# Fitting an antibody to a charged face of ribosomal protein uS8

How does an antibody grip a surface crowded with charge? This site on uS8, a small ribosomal subunit protein from Chloroflexus aggregans, mixes arginines and acidic residues with an exposed tryptophan and histidine. A binder has to cover greasy atoms without stranding the charges beside them.

The target sequence: MSVNDPIGDMLTRIRNACMARHTTVTMPASKMKIAIADILKREGFIRDYTVIDDGKPYKTISITLKYMPDRRPAITGLRRVSKPGLRVYTKRADIPRVRGGLGLSILSTPKGVLADHEAWRARVGGEVLCYVW

The starting antibody Fv: VH: EVQLVESGGGVVQPGRSLRLSCAASGFTIDRSYMHWVRQAPGKGPEWVAVIYLPIDYKHSADSVKGRFTISRDNSFNTLYLQMNSLGPEDTAVYYCARELFLRGRRRGYETFGFWGQGTLVTVSS VL: QSVLTQPPSVSGAPGQRVTISCTGSSSNIGAGKGVHWYQQLPGRAPKLLIFDNNKRPSGVPDRFSGSKSGTSASLAITGLQTEDEAYYYCQSEDDSLDANVFGGGTKVTVL

Folding the sequences together gives this model.
Amino acid sequence: MSVNDPIGDMLTRIRNACMARHTTVTMPASKMKIAIADILKREGFIRDYTVIDDGKPYKTISITLKYMPDRRPAITGLRRVSKPGLRVYTKRADIPRVRGGLGLSILSTPKGVLADHEAWRARVGGEVLCYVW
Amino acid sequence: EVQLVESGGGVVQPGRSLRLSCAASGFTIDRSYMHWVRQAPGKGPEWVAVIYLPIDYKHSADSVKGRFTISRDNSFNTLYLQMNSLGPEDTAVYYCARELFLRGRRRGYETFGFWGQGTLVTVSS
Amino acid sequence: QSVLTQPPSVSGAPGQRVTISCTGSSSNIGAGKGVHWYQQLPGRAPKLLIFDNNKRPSGVPDRFSGSKSGTSASLAITGLQTEDEAYYYCQSEDDSLDANVFGGGTKVTVL
């Protein structure tokens, strides 16, 4: 059975893995999930990710979760914003500031999947995929 | 410790070209907004250009657009400024700077948190 | 000719308070852009002193403070010390120029 909201599923798997203090979380890979994981890595919310190609017709993304020295997860929250039944878009000027700038929004834009500050600099708006904090 | 060391400055004639380098240590430039800022003698600083590798973003001030090109070499953790068609108005100390970027502060205000010591470019005939 | 306007100089005796103004426009400070301040000692590079209007980086004494109102910002130095004698620059972002912009600088003299 296919997943109706693959991004929502990704965020739920990450949230559950953080709450359980797992080292890694895996899921079927996609270009969108890889792009989101790349942003999470460069913004410091996860330690790493890898794409596993074991010869099957589909690939797996493995995300290495990040925990602070006091053992709290680096990710404290995740929210799916745009959903299959209700898409959310923003202009560049209206890009949301998550937690006063301490978190981030991840957007799908004409210039790719970008963090909020990257979309601001590139002068694009887009679909607001999720918030991370 | 974060360090930025500029080099390549000197005296050049109008119309000539010069390439500045900025060697970075204590961090990698591939995940930072890196800038060139110049300061003419006796004047305030003037922003010149910015580069941000993750999205291949470059932008420069109107005063140098078309003449100056910002670039980098991640293998040597080095930022560059190629300066063509130099004129007397380009005489300045040139600094490289790293934008302030604190973990957990994703959208700040374009703030130059770390500066090199600068390299002097003099354009005179 | 600076986009942001600062007085050319201010002075004070040791222990006194001095303030430095930074006046912008509706395309920078007046558009809600943050104001940042730098100290520059003679022969040295600028050093970040205040960011985002009123925040101090680690290692900057609390006698330095900043504020913003309307199209203007202000840097205050209380308990003025001899080592505070330097040039001070304000900086912001300008929407019309699509650029970072600086003030012309203010020399603080300790009497």
């Amino acid at each position: 059975m296919s997943v109706n909201d693959p991004i929502g599923d990704m965020l739920t798997r990450i949230r559950n893995a953080c709450m359980a203090r797992h080292t890694t979380v895996t899921m079927p890979a996609s270009k969108m999930k890889i792009a989101i994981a790349d942003i999470l890595k460069r913004e410091g919310f996860i330690r790493d990710y890898t794409v596993i190609d074991d010869g099957k017709p589909y690939k797996t993304i493995s995300i290495t979760l990040k925990y602070m020295p006091d053992r709290r997860p680096a990710i404290t929250g995740l929210r799916r914003v745009s959903k299959p039944g209700l898409r959310v878009y923003t202009k560049r000027a209206d890009i949301p500031r998550v937690r006063g700038g301490l978190g981030l929004s991840i957007l799908s834009t004409p210039k790719g999947v970008l963090a909020d500050h990257e979309a601001w600099r590139a002068r694009v708006g887009g679909e607001v995929l999720c918030y991370v904090w | 410790e974060v360090q930025l060391v500029e080099s390549g400055g000197g005296v050049v004639q109008p119309g000539r070209s010069l390439r500045l380098s900025c060697a970075a240590s204590g961090f990698t430039i591939d995940r930072s907004y890196m800038h060139w800022v110049r300061q003419a003698p006796g004047k305030g600083p003037e922003w010149v250009a910015v580069i941000y590798l993750p999205i291949d973003y470059k932008h420069s001030a109107d005063s140098v657009k078309g003449r100056f090109t910002i670039s980098r070499d991640n293998s040597f953790n080095t930022l560059y400024l190629q300066m063509n068609s130099l004129g007397p108005e380009d005489t300045a100390v040139y600094y490289c700077a790293r934008e302030l970027f604190l973990r957990g502060r994703r959208r700040g205000y374009e703030t130059f948190g770390f500066w090199g010591q600068g390299t002097l470019v003099t354009v005179s005939s | 000719q600076s986009v942001l306007t600062q007085p050319p100089s201010v002075s004070g005796a040791p222990g006194q308070r001095v303030t430095i103004s930074c006046t912008g426009s509706s395309s920078n400070i007046g558009a809600g852009k943050g104001v940042h301040w730098y100290q520059q000692l003679p022969g040295r590079a600028p050093k970040l002193l205040i960011f985002d209007n009123n925040k101090r980086p680690s290692g900057v004494p609390d006698r330095f403070s900043g504020s913003k109102s309307g199209t203007s910002a202000s840097l205050a130095i209380t308990g003025l010390q001899t080592e505070d004698e330097a040039y001070y620059y304000c900086q912001s972002e300008d929407d019309s120029l699509d650029a970072n912009v600086f003030g012309g600088g203010t020399k603080v003299t300790v009497l």

All structures and binding effects described here were computed, and none was measured. Antibody residues are marked HC (heavy chain) or LC (light chain) and numbered sequentially along each chain, while unmarked residues belong to the target. Each variant was compared with its parent, the best design up to that point.

## The heavy chain around His117, Glu118 and Arg121

The first variant combined HC Y33M, HC R103Q and LC D98T. HC Tyr33, in CDR-H1, had hydrogen-bonded to His117 and rested against both it and Arg121. HC Arg103 had sat near the like-charged Lys66, and LC Asp98 had formed a salt bridge with Arg123. Predicted binding was sharply reduced, and no reliable bound structure emerged. Losing the hydrogen bond and salt bridge may have outweighed any relief from repulsion.

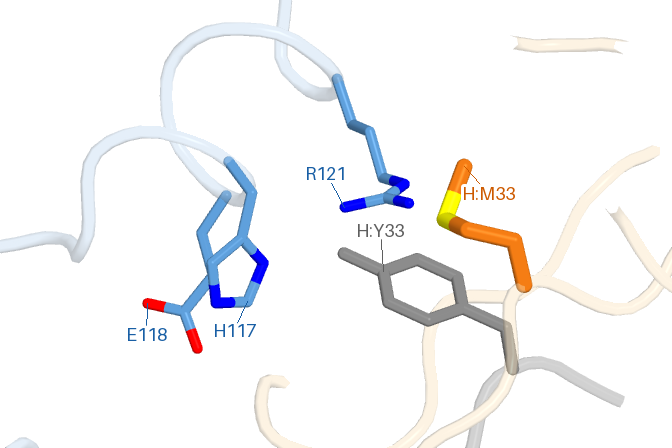
HC Y33M beside His117, Glu118 and Arg121, with the old side chain gray, the new one orange and target residues blue. Throughout, dashed lines are the polar contacts of just the one model drawn; the discussion ignores those that don't recur across predictions.

Next, HC Y33S replaced the same tyrosine, alongside HC G104I and HC R107D in CDR-H3. The glycine had grazed Leu102, and the arginine had leaned on Arg97 despite their shared charge. The result was a large predicted loss, with the antibody's placement uncertain. Aspartate might have complemented Arg97, but serine was probably too short to take over the ring's contacts.

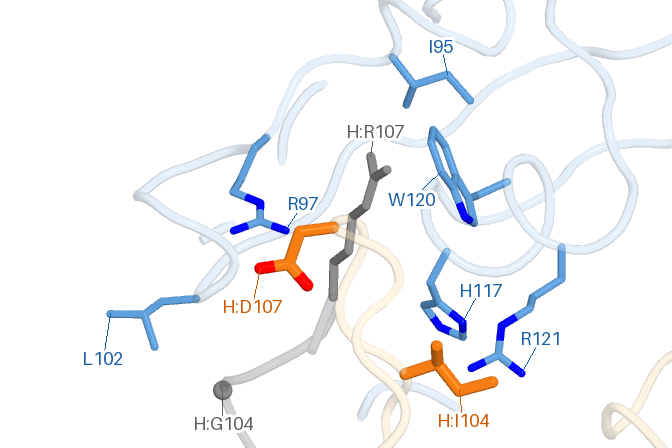
An overlay of HC R107D and HC G104I near Ile95, Arg97 and Leu102.

HC Y57R changed a CDR-H2 tyrosine that lay against Arg121, while HC G104A added a methyl group at the glycine near Leu102. The pair was predicted to be harmful and gave no trustworthy complex. Placing a positive charge beside Arg121 was a plausible cause, though the glycine's flexibility may also have mattered.

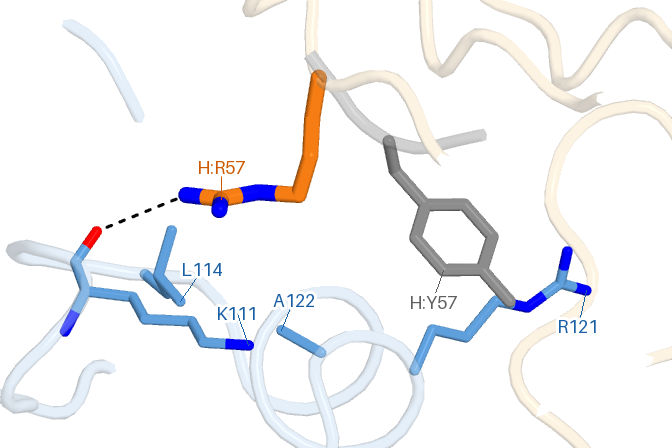
HC Y57R with Lys111, Leu114 and Arg121.

The swaps HC R31Y, HC Y52E and HC E99Y came together. HC Arg31 had touched Arg42, HC Tyr52 had packed against and hydrogen-bonded to Glu118, and HC Glu99 had paired with Arg121. Predicted binding fell steeply, leaving no dependable pose. The likely trouble was an acid facing Glu118, compounded by the loss of a counter-charge for Arg121.

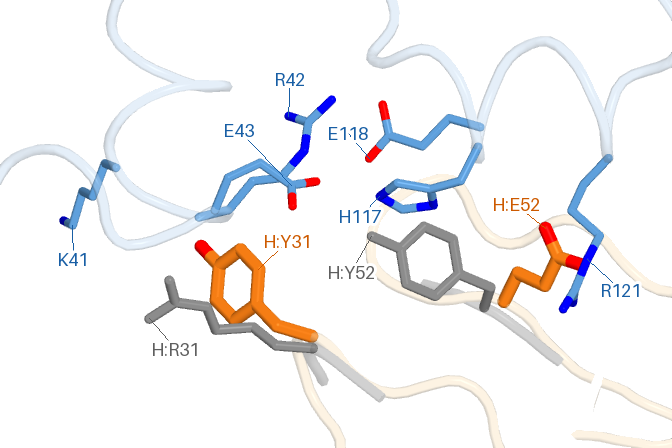
An overlay of HC Y52E and HC R31Y near Arg42, His117 and Glu118.

HC R31H and HC Y52T revisited the partners of Arg42 and Glu118, joined by HC Y109E at a tyrosine that only brushed Arg97. This set was predicted to be very harmful, and its binding mode was unresolved. Threonine kept a hydroxyl, but probably could not carry it as far as Glu118.

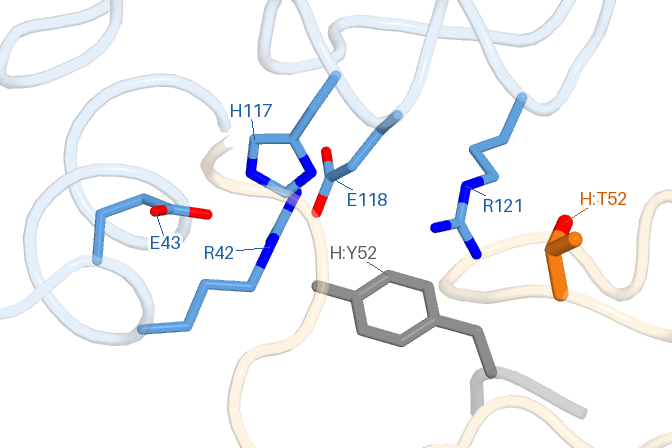
HC Y52T with Arg42, His117 and Glu118.

## CDR-H3 and the light chain near Trp120

HC F101P and LC K33L replaced residues with only glancing contacts, to Glu43 and Trp120 respectively. Predicted binding improved, and this variant became the parent. LC Leu33 packed against Trp120, whereas the proline had no lasting target contact. HC Leu102 also met His117, and HC Arg106 came near the like-charged Arg97. Leucine plausibly suited the indole ring better than lysine had, although proline may have helped by shaping the loop.

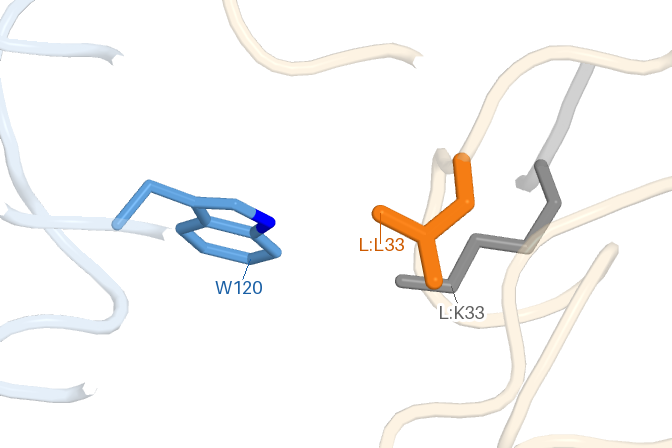
LC K33L next to Trp120.

HC R105A shortened an arginine that skimmed Gly101, and LC E93Y replaced a glutamate at the edge of Trp120. Together they brought a predicted gain and were carried forward. HC Ala105 settled against Ile95 and Trp120, and LC Tyr93 also lay against Trp120, though HC Leu102 left His117. Trading charged side chains for ones that cover nonpolar surface seemed to suit this patch.

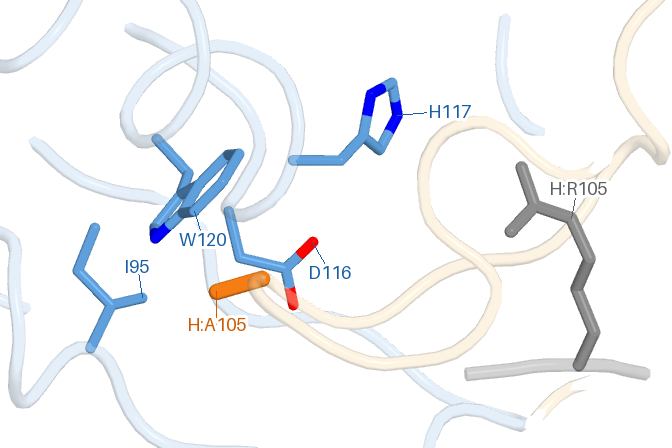
An overlay of HC R105A near Ile95 and Trp120.

## Across the helix from Asp116 to Arg121

The next variant carried HC Y33Q, HC R106E and HC E110W. In the parent, HC Tyr33 contacted His117 and Arg121, HC Arg106 now lay on Trp120, and HC Glu110 made a salt bridge to Arg121. Predicted binding was greatly reduced. HC Gln33 hydrogen-bonded to Arg121 and HC Trp110 packed on Trp120 and Arg121, but HC Glu106 found no stable partner and HC Arg31 lost Arg42. The new contacts apparently could not repay the lost ones, including the salt bridge and the bond to His117.

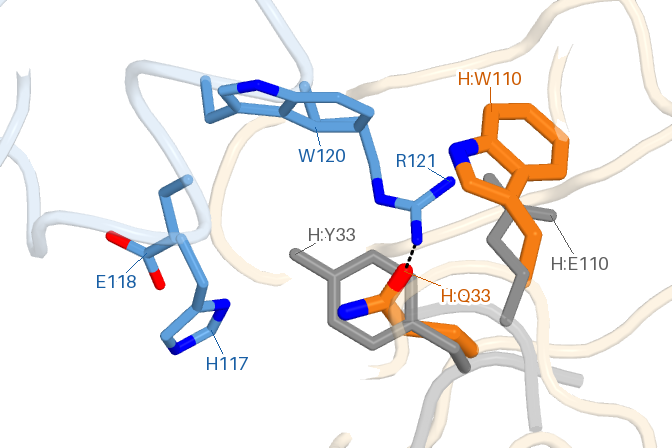
HC Y33Q and HC E110W with His117, Trp120 and Arg121.

HC Y52Q altered the partner of Glu118, while HC Y109W enlarged a ring that by now rested on Trp120 and Arg121. A heavy predicted loss followed, without a credible docked structure. Glutamine could donate a hydrogen bond but lacked tyrosine's rigid face, and tryptophan may have been too bulky.

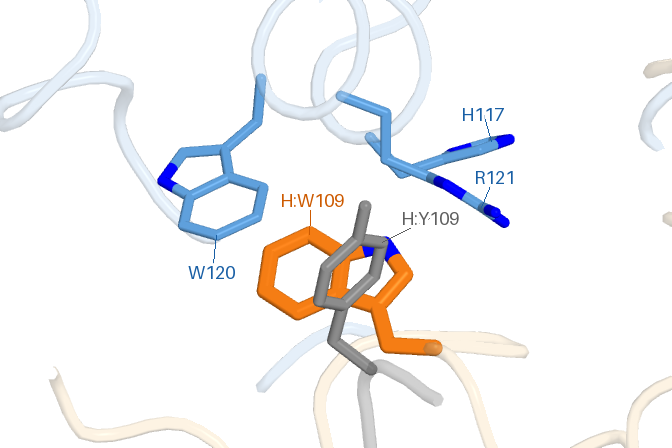
HC Y109W with His117, Trp120 and Arg121.

HC Y33K, HC I55E and HC G104Q changed, respectively, the ring on His117 and Arg121, an isoleucine against Glu118, and a glycine now grazing Asp116 and His117. The combination was predicted to be severely harmful, and the antibody could not be placed with confidence. Like charges offered one explanation: lysine near Arg121, and glutamate near Glu118.

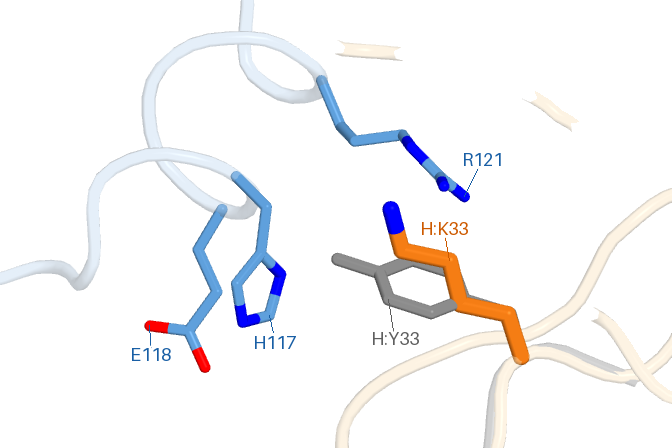
An overlay of HC Y33K near His117, Glu118 and Arg121.

HC I55E appeared again at the Glu118 contact, this time with LC L33F at the leucine on Trp120. Predicted binding was again much reduced, with no settled pose. Repulsion between the acids remained a suspect, but crowding by phenylalanine could not be excluded.

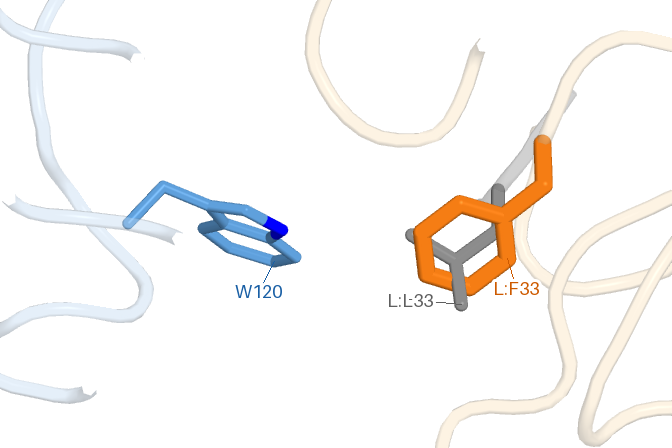
LC L33F next to Trp120.

HC Y52M, HC A105P and LC Y93M replaced the tyrosine on Glu118, the alanine on Ile95 and Trp120, and the tyrosine on Trp120. They produced a large predicted loss and no convincing complex. Methionine could not reproduce the hydrogen bond to Glu118, and proline may have distorted the loop.

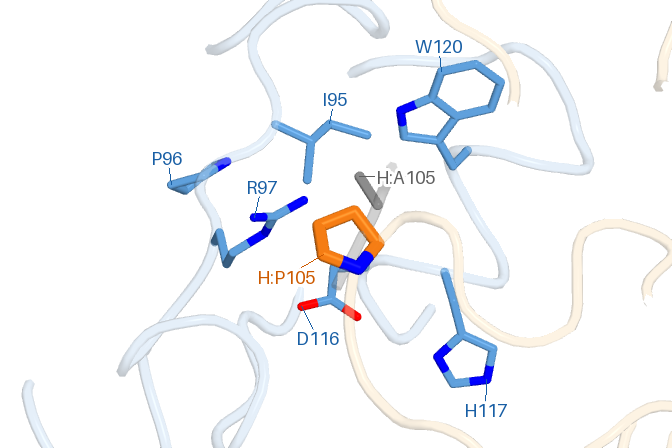
HC A105P with Ile95, Arg97 and Trp120.

## CDR-H3 beside Ile95 and Arg97

HC R107F, HC Y109R and HC T111D all fell within CDR-H3. HC Arg107 had pressed against Arg97 and hydrogen-bonded to the backbone of Gly100, HC Tyr109 had covered Trp120 and Arg121, and HC Thr111 had no persistent contact. The trio was predicted to be helpful and became the parent. HC Phe107 nestled among Ile95, Arg97, Asp116 and His117. The backbone of HC Arg109 hydrogen-bonded to Arg121, while HC Asp111 made no steady contact. Removing a like charge beside Arg97 may have helped, but no swap could be credited individually.

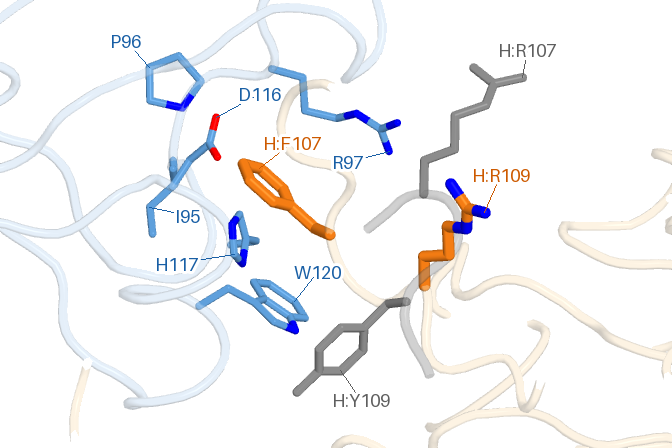
An overlay of HC R107F and HC Y109R near Ile95, Arg97, His117 and Trp120.

HC F107R restored the arginine in place of that ring, and HC I55T replaced the isoleucine touching Leu114 and Glu118. Predicted binding was essentially unchanged, so the parent stayed. HC Thr55 kept both contacts, though HC Tyr52 lost its packing on His117. HC Arg107 lay against Ile95, Arg97, His117 and Trp120 and hydrogen-bonded to the backbone of Ile95, perhaps offsetting the repulsion. Unless the two swaps cancelled out, phenylalanine alone did not explain the preceding gain.

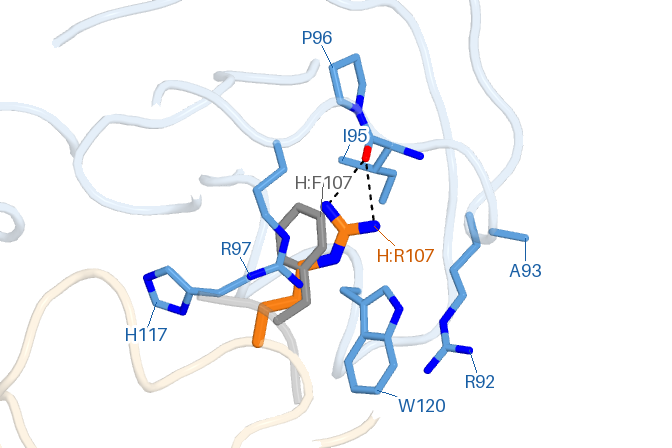
HC F107R with Ile95, Arg97, His117 and Trp120.

## What this face of uS8 asks of a binder

The best design carried HC F101P, R105A, R107F, Y109R and T111D, plus LC K33L and E93Y. Its predicted binding was greatly improved over the start, with moderate confidence in the modelled interface.

The final sequence: VH: EVQLVESGGGVVQPGRSLRLSCAASGFTIDRSYMHWVRQAPGKGPEWVAVIYLPIDYKHSADSVKGRFTISRDNSFNTLYLQMNSLGPEDTAVYYCARELPLRGARFGREDFGFWGQGTLVTVSS VL: QSVLTQPPSVSGAPGQRVTISCTGSSSNIGAGLGVHWYQQLPGRAPKLLIFDNNKRPSGVPDRFSGSKSGTSASLAITGLQTEDEAYYYCQSYDDSLDANVFGGGTKVTVL

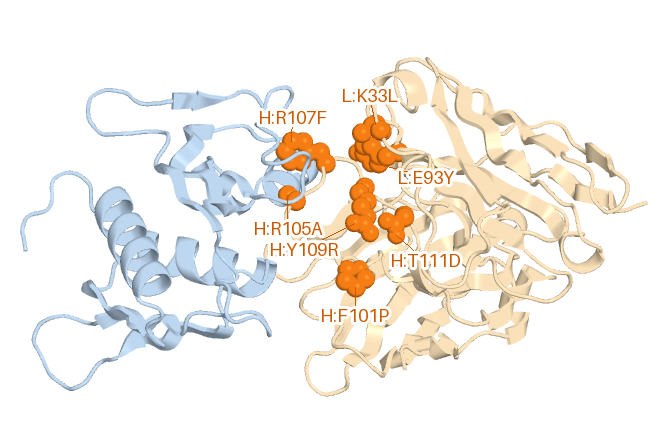
The final complex, with the target pale blue, the antibody pale orange and side chains that differ from the start as orange spheres.

The predictions favored keeping HC Tyr33 and HC Tyr52, whose rings packed while their hydroxyls could reach His117 and Glu118. Every variant replacing either suffered a large predicted loss, although always with other swaps present.

They also favored acids facing the target's arginines: HC Glu99 and HC Glu110 at Arg121, LC Asp98 at Arg123, and LC Asp95 at Arg92 and Arg123. Around Trp120 and Ile95, they preferred uncharged side chains such as LC Leu33, HC Ala105 and LC Tyr93, the last of which ended up hydrogen-bonded to Arg123.

HC position 107 appeared to accept phenylalanine or arginine, and HC position 55 isoleucine or threonine. The combinations disfavored by the predictions suggested avoiding acids beside Glu118, positive charges replacing the tyrosines on Arg121, and the loss of existing salt bridges.